A tyrosine is the lone aromatic residue of this binding site, set among leucines, alanines and charged side chains on a mostly helical surface. The target is a helix-turn-helix DNA binding domain protein from unclassified Caudoviricetes, and the sequence may be just one domain of it.

Target sequence: MYDHAEAARRRIVMRAAEGGILGRKYAELANMLMSGPDSPLRTSALKKLADSCDNAIALAERVRQSRGNSSRNPRSPGQTNG

The binder is a nanobody of 119 residues, with this starting sequence: EVQLVESGGGLVKPGGSLRLSCAASGFKVSSTIMFWFRQAPGKEREFVSAILDGGRGWYADSVKGRFTISRDNAKNSLYLQMNSLRAEDTAVYYCVTVAEYRGIWYPYWGQGTLVTVSS

The two are predicted to dock like this:
Amino acid sequence: MYDHAEAARRRIVMRAAEGGILGRKYAELANMLMSGPDSPLRTSALKKLADSCDNAIALAERVRQSRGNSSRNPRSPGQTNG
Amino acid sequence: EVQLVESGGGLVKPGGSLRLSCAASGFKVSSTIMFWFRQAPGKEREFVSAILDGGRGWYADSVKGRFTISRDNAKNSLYLQMNSLRAEDTAVYYCVTVAEYRGIWYPYWGQGTLVTVSS
């Protein structure tokens, strides 16, 4: 049987791996929602969260591309965990 | 700026009641999904309840029938009415949402409010 909630959670976790600290916040919430009971409402919440995560990371990618055409700093020494 | 501020926690005897509040700013509670999570000492955070943008409440089995989630759009606030409280309900309770800031939808957490259920 296809588990739509687990599929949505894994979609978020996979996408979030591309988003650093931003992505971790989405993955954390998705994983905590799995601690709730199985419900179509849980599945709906996870799908909405997955869409939000996709949109956030896609927007961040668009902004980066419009500024520097894939210009990237390969170092990230100043990243602060807060 | 998005902010969530919880209040209403305290010390209560088993069988008692409390009402938690979450004052929201920087977004409208009517337009998003709002959640309550809790974290008991020494345990992982766990889902308590959520309210969808259509007003339906969703509850963990351990609180169903005892807790009620609601919101007041005029006060831009989320509530959790907690009845028939038990010792195992002792935890810090967090208000959580996914809200837009500068075109990006972020998960936001309040600072938490402590509920202690003890004789």

Numbering runs sequentially along each chain and follows no antibody scheme. All structures, and all judgments of whether binding rises, falls or holds, are computed rather than measured. Each step mutates the reference, meaning the best design so far.

## Step 1: W58V

In the starting design, W58 of the binder's CDR2 loop rests against target L33, P37, S39, L41 and R42. W58V is predicted to weaken binding greatly. The variant cannot be placed on the target with confidence, so its contacts are unknown. A small, branched valine probably cannot cover the surface that the indole ring spans. The starting design remains the reference.

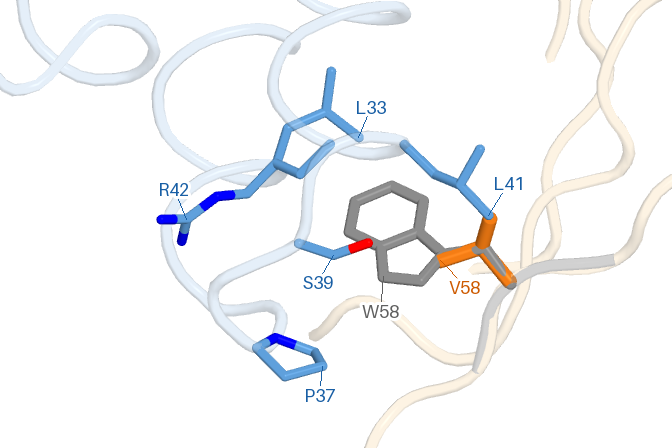
W58V laid onto the earlier pose near target L33, P37, S39, L41 and R42, with the old side chain gray, the new one orange and target residues blue. In every panel, a dashed line is a polar contact in that particular model; some don't hold up in repeat predictions, and the text doesn't count them.

## Step 2: T32H, W58H and Y106A

Here W58H accompanies mutations at binder T32 in CDR1, which has no steady target contact, and Y106 in CDR3, which lies against target L22. Once all three are made, the binder is expected to grip far more loosely than the reference. No reliable pose emerges. Losing two large aromatic side chains is a plausible cause, but the effects cannot be separated, and the set is dropped.

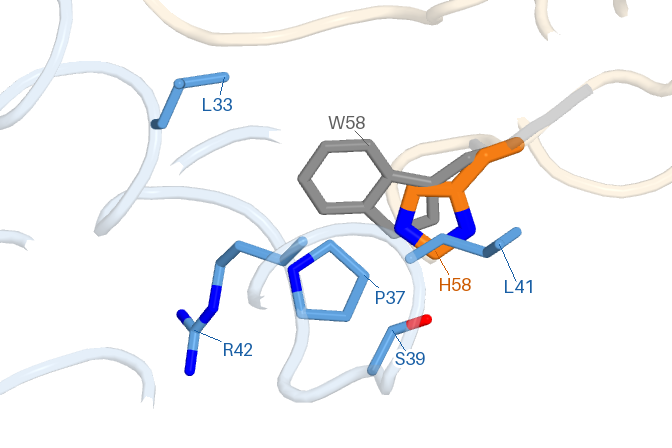
W58H laid onto the earlier pose, with target L33, P37, S39, L41 and R42.

## Step 3: Y59W

Binder Y59 in CDR2 only grazes target P37. Predicted binding by the Y59W variant far surpasses that of the reference. The tryptophan also just grazes P37, but neighboring binder W58 gains contact with target A45. The benefit may therefore be indirect, arising from how the loop sits. This variant becomes the reference.

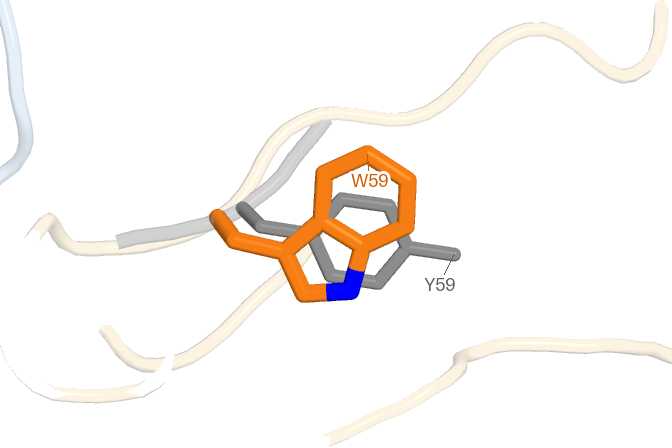
Y59W, with no target residue close enough to be drawn.

## Step 4: R56E, G57Y and I104R

In CDR2, binder R56 leans on target L41 and G57 brushes it, while I104 in CDR3 meets target A56 and L59. Together, R56E, G57Y and I104R are expected to leave affinity about the same. E56 and Y57 meet L41 much as their predecessors do, R104 only skims target L22 and L59, and binder W105 loses its backbone hydrogen bond to target Y26. A neutral total may conceal opposing effects. The reference is unchanged.

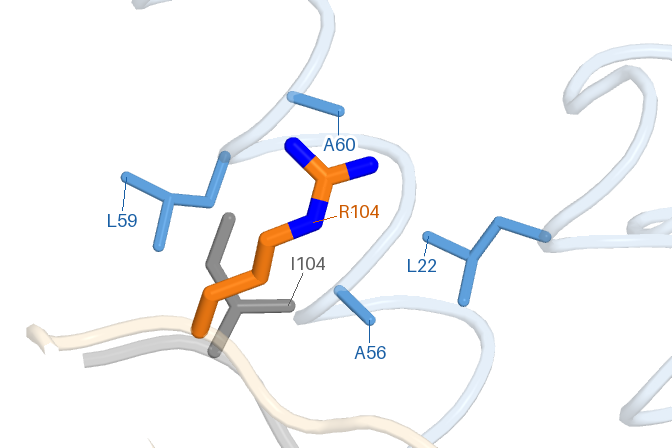
I104R with target L22, A56, L59 and A60.

## Step 5: W59Y, W105K and Y106S

Binder W59, at the fringe of target P37, returns to tyrosine. In CDR3, W105 bonds through its backbone to target Y26 and touches S52, while Y106 rests on target L22. Placed in the reference, the three mutations shift predicted binding favorably.

K105 keeps the backbone bond, and S106 lightly touches target L22 and Y26. Binder P107 gains contact with target L29, while W58 loses target S39. Removing adjacent bulky rings may let CDR3 settle differently, though this step alone credits no single mutation. The new reference is the starting design plus W105K and Y106S.

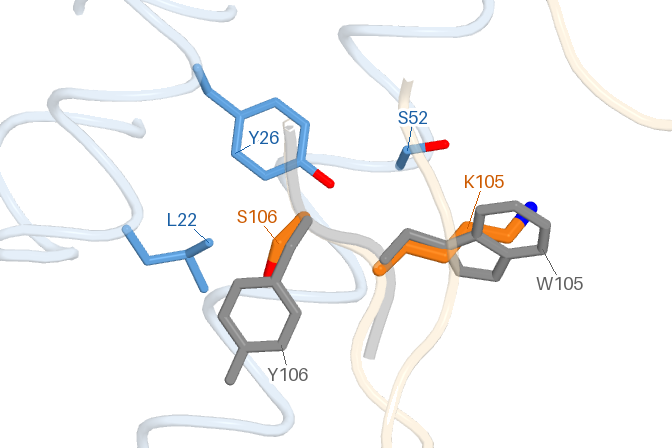
W105K and Y106S with target L22, Y26 and S52.

## Step 6: W58I

Binder W58 now lies against target P37, L41, R42 and A45. With W58I, the modelled binder holds the target much more loosely. Isoleucine retains P37 and L41 but misses R42 and A45, suggesting that hydrophobicity cannot replace the reach of a broad, flat ring. W58 stays.

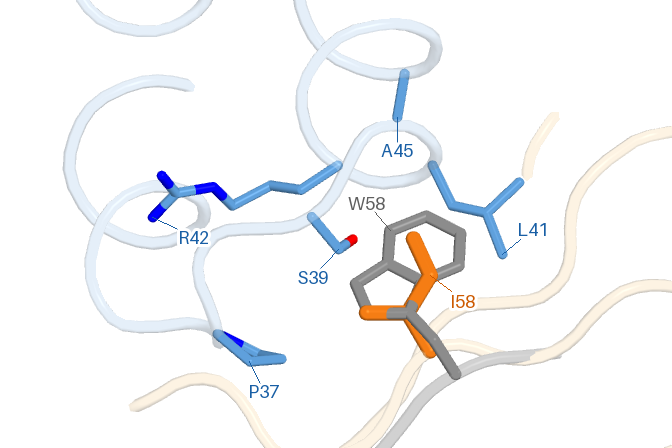
W58I with target P37, S39, L41, R42 and A45.

## Step 7: G57T

Binder G57 makes only glancing contact with target L41. G57T leaves predicted binding essentially unchanged. Threonine's contact is just as slight, so the position seems to have room for a small side chain without profiting from it. The reference keeps glycine.

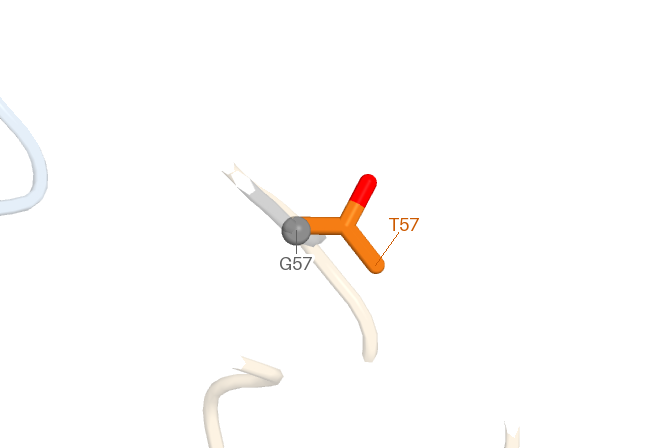
G57T, with no target residue near enough to be shown.

## Step 8: K105W

Binder K105 hydrogen bonds through its backbone to target Y26. Once K105W restores the original residue, the binder is predicted to grip far more loosely than the reference. The backbone bond survives, so the contacts do not explain the loss. The comparison does isolate one mutation from step 5: beside S106, lysine is favored over tryptophan, and it is retained.

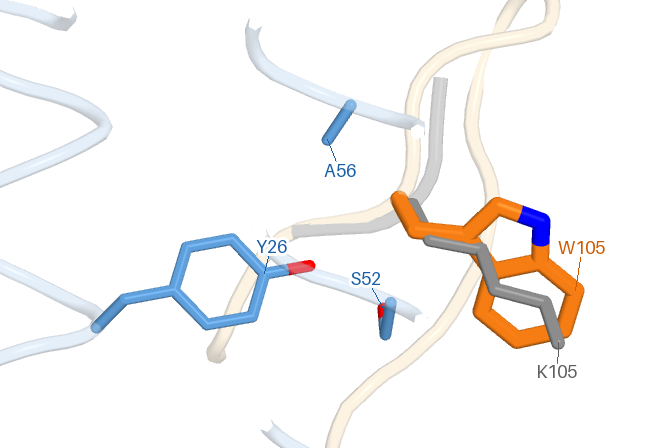
K105W with target Y26, S52 and A56.

## Step 9: I104W

Binder I104 sits against L59 and A60 on a target helix. Computed binding by the I104W variant trails far behind that of the reference. Tryptophan keeps L59 but trades A60 for V63, and binder W58 loses target A45. The larger ring may displace the binder enough to disturb a distant contact. I104 stays.

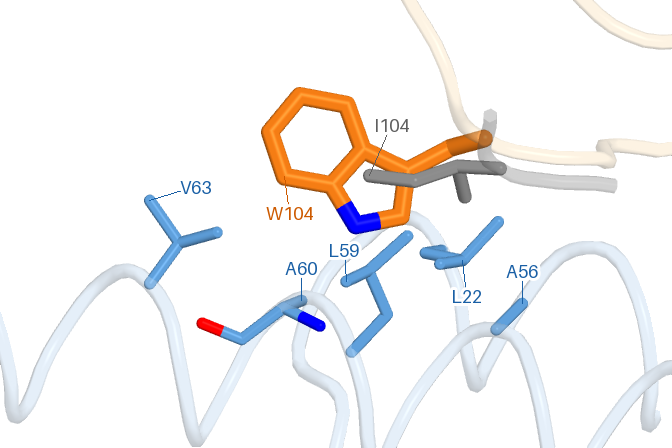
I104W with target L22, A56, L59, A60 and V63.

## Step 10: K28T, R56N and W58H

Binder K28 in CDR1 has no lasting target contact, R56 rests on target L41, and W58 covers target P37, L41, R42 and A45. K28T, R56N and W58H are together expected to lower affinity sharply. T28 remains uninvolved, N56 hardly reaches L41, and H58 touches L41 while hydrogen bonding to target S39. Reduced packing at position 58 would fit the earlier single mutations, although the other changes may contribute. None is kept.

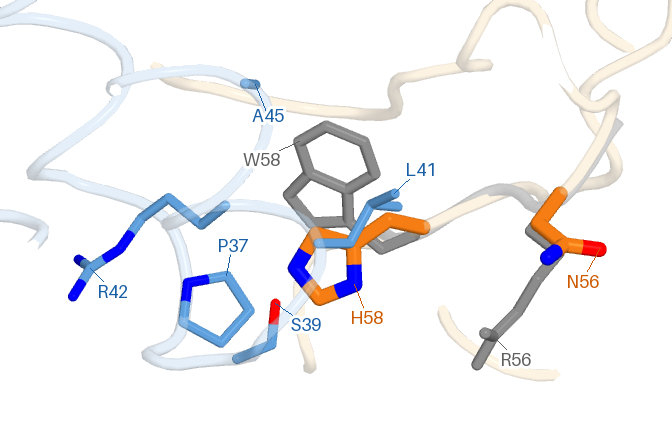
W58H and R56N with target P37, S39, L41, R42 and A45.

## Step 11: G57Y

Binder G57, at the edge of target L41, now becomes tyrosine without its companions from step 4. Placed in the reference, G57Y shifts predicted binding favorably. Tyrosine still only brushes L41, and binder I33 loses target A45, so the contacts offer no clear explanation. An effect on loop shape is possible, but simply replacing glycine seems insufficient, since threonine is neutral. G57Y joins the reference.

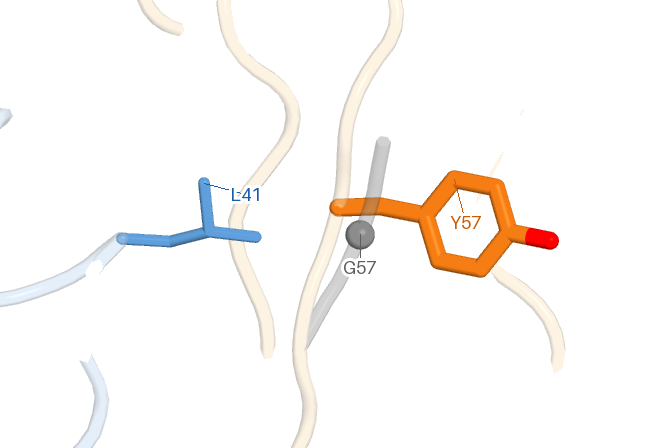
G57Y beside target L41.

## Step 12: V96Y

Binder V96, at the base of CDR3, contacts target L29. With V96Y, the nanobody is predicted to bind far more loosely, and no dependable pose is found. Binder F35, F37 and P107 also gather around L29, so there is probably too little room for a tyrosine ring and its polar hydroxyl. Valine stays.

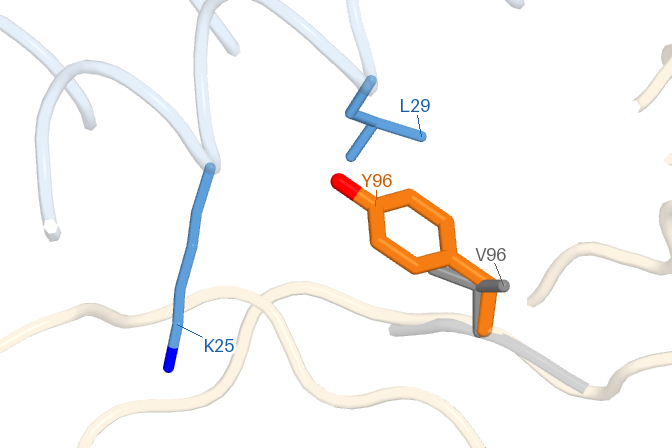
V96Y laid onto the earlier pose, with target K25 and L29.

## Step 13: W58D

Binder W58 still spans target P37, L41, R42 and A45. W58D weakens predicted binding. Aspartate hydrogen bonds to target S39 and touches L41 but gives up the rest, and binder R56 loses its own contact with L41. The new polar bond apparently cannot repay the lost packing, and the mutation is set aside.

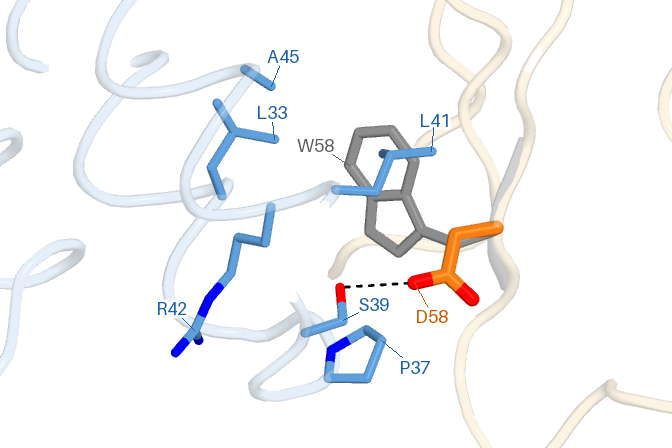
W58D with target L33, P37, S39, L41, R42 and A45.

## Step 14: G103A

Binder G103 in CDR3 scarcely reaches target L59. Modelled binding by the G103A variant falls far short of that of the reference. Alanine only skims target A56 and L59, yet contacts change widely. Binder I33 gains target A45, and binder F35 and V98 gain target L49. Meanwhile, F35 loses target L29, I104 loses target A60, and framework F47 loses its backbone hydrogen bond to target S35.

Glycine allows backbone angles that alanine disfavors, so the added methyl group may reshape the loop and reseat the binder. G103 is retained.

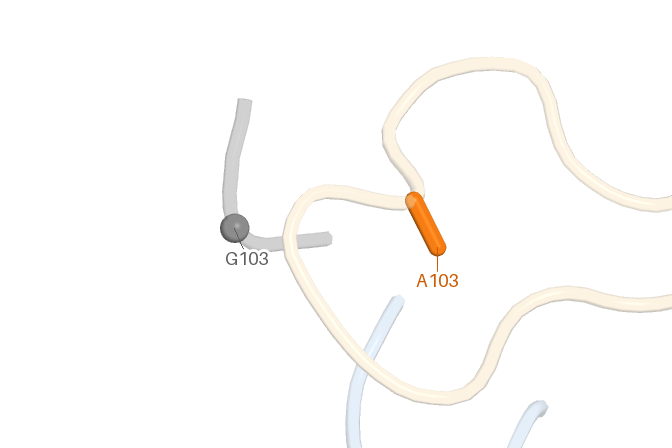
G103A, with the old binder laid onto the new pose and no target residue close enough to be drawn.

## Step 15: L52D, W58H and Y101G

Binder L52 in CDR2 lightly touches target L41 and A45, W58 covers those residues along with P37 and R42, and Y101 in CDR3 has no steady partner. The combination of L52D, W58H and Y101G is expected to lower affinity greatly.

D52 rests on L41. H58 contacts target P37, S39 and L41, hydrogen bonding to S39 and the P37 backbone. Binder D61 gains P37 while F47 loses it, and R56 loses L41. Removing the indole and putting a charge beside a leucine may both be costly, but neither is isolated here. The reference stands.

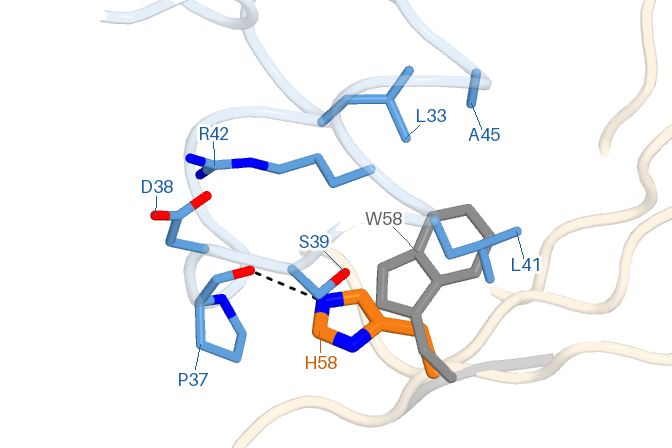
W58H with target L33, P37, D38, S39, L41, R42 and A45.

## Step 16: R56K

Binder R56 lies along target L41. With R56K, the nanobody is predicted to bind much like the reference. Lysine preserves the contact, which probably depends more on the side chain's hydrocarbon stem than on its charged tip. The reference keeps arginine.

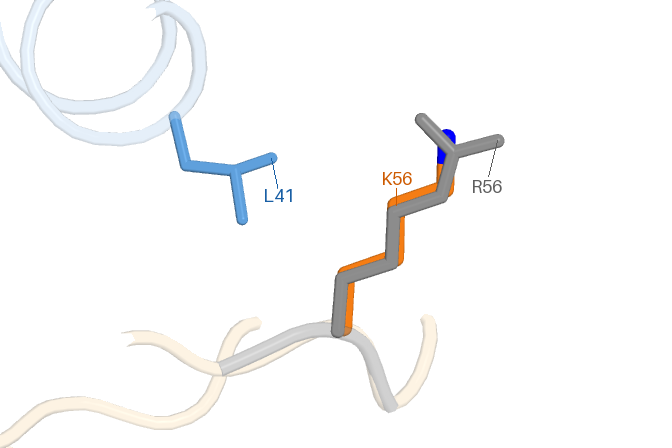
R56K beside target L41.

## What the target asks of a binder

The best design is the reference from step 11, which carries G57Y, W105K and Y106S. It has a confidently modelled interface and is predicted to bind far better than the starting design.

Final sequence: EVQLVESGGGLVKPGGSLRLSCAASGFKVSSTIMFWFRQAPGKEREFVSAILDGGRYWYADSVKGRFTISRDNAKNSLYLQMNSLRAEDTAVYYCVTVAEYRGIKSPYWGQGTLVTVSS

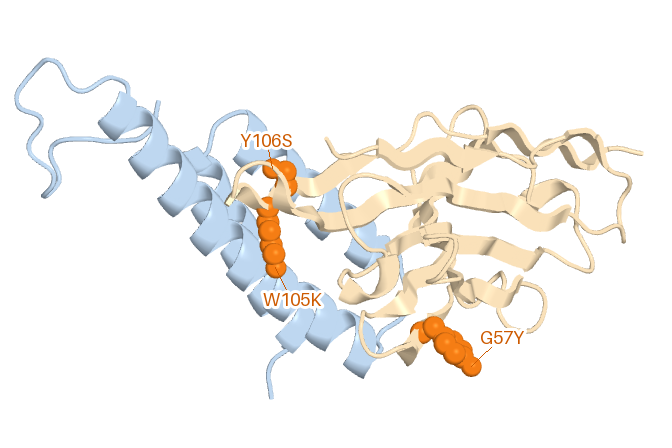
The whole final complex, with the target pale blue, the binder pale orange and the side chains that differ from the start as orange spheres.

The predictions favor a broad hydrophobic interface. Binder F35, F37, F47, V96 and W109 cover the target patch of L29, M32 and L33, while V98 and P107 meet target Y26. Salt bridges join binder R45 to target E28 and binder D53 to target K48. Of these binder positions only 96 is varied, so the roles of the others rest on the modelled structure alone.

In CDR2, the predictions favor tryptophan at 58, spanning target P37, L41, R42 and A45, with tyrosine at 57 and either arginine or lysine at 56. Tryptophan at 59 helps the starting design but is untested in the final one. In CDR3, they favor compact valine at 96, glycine at 103, isoleucine at 104, and lysine at 105 alongside serine at 106.

They disfavor added bulk at 96, 103 and 104, and tryptophan at 105 beside that serine. Most consistently, they disfavor a smaller residue at 58, even one that offers a new hydrogen bond.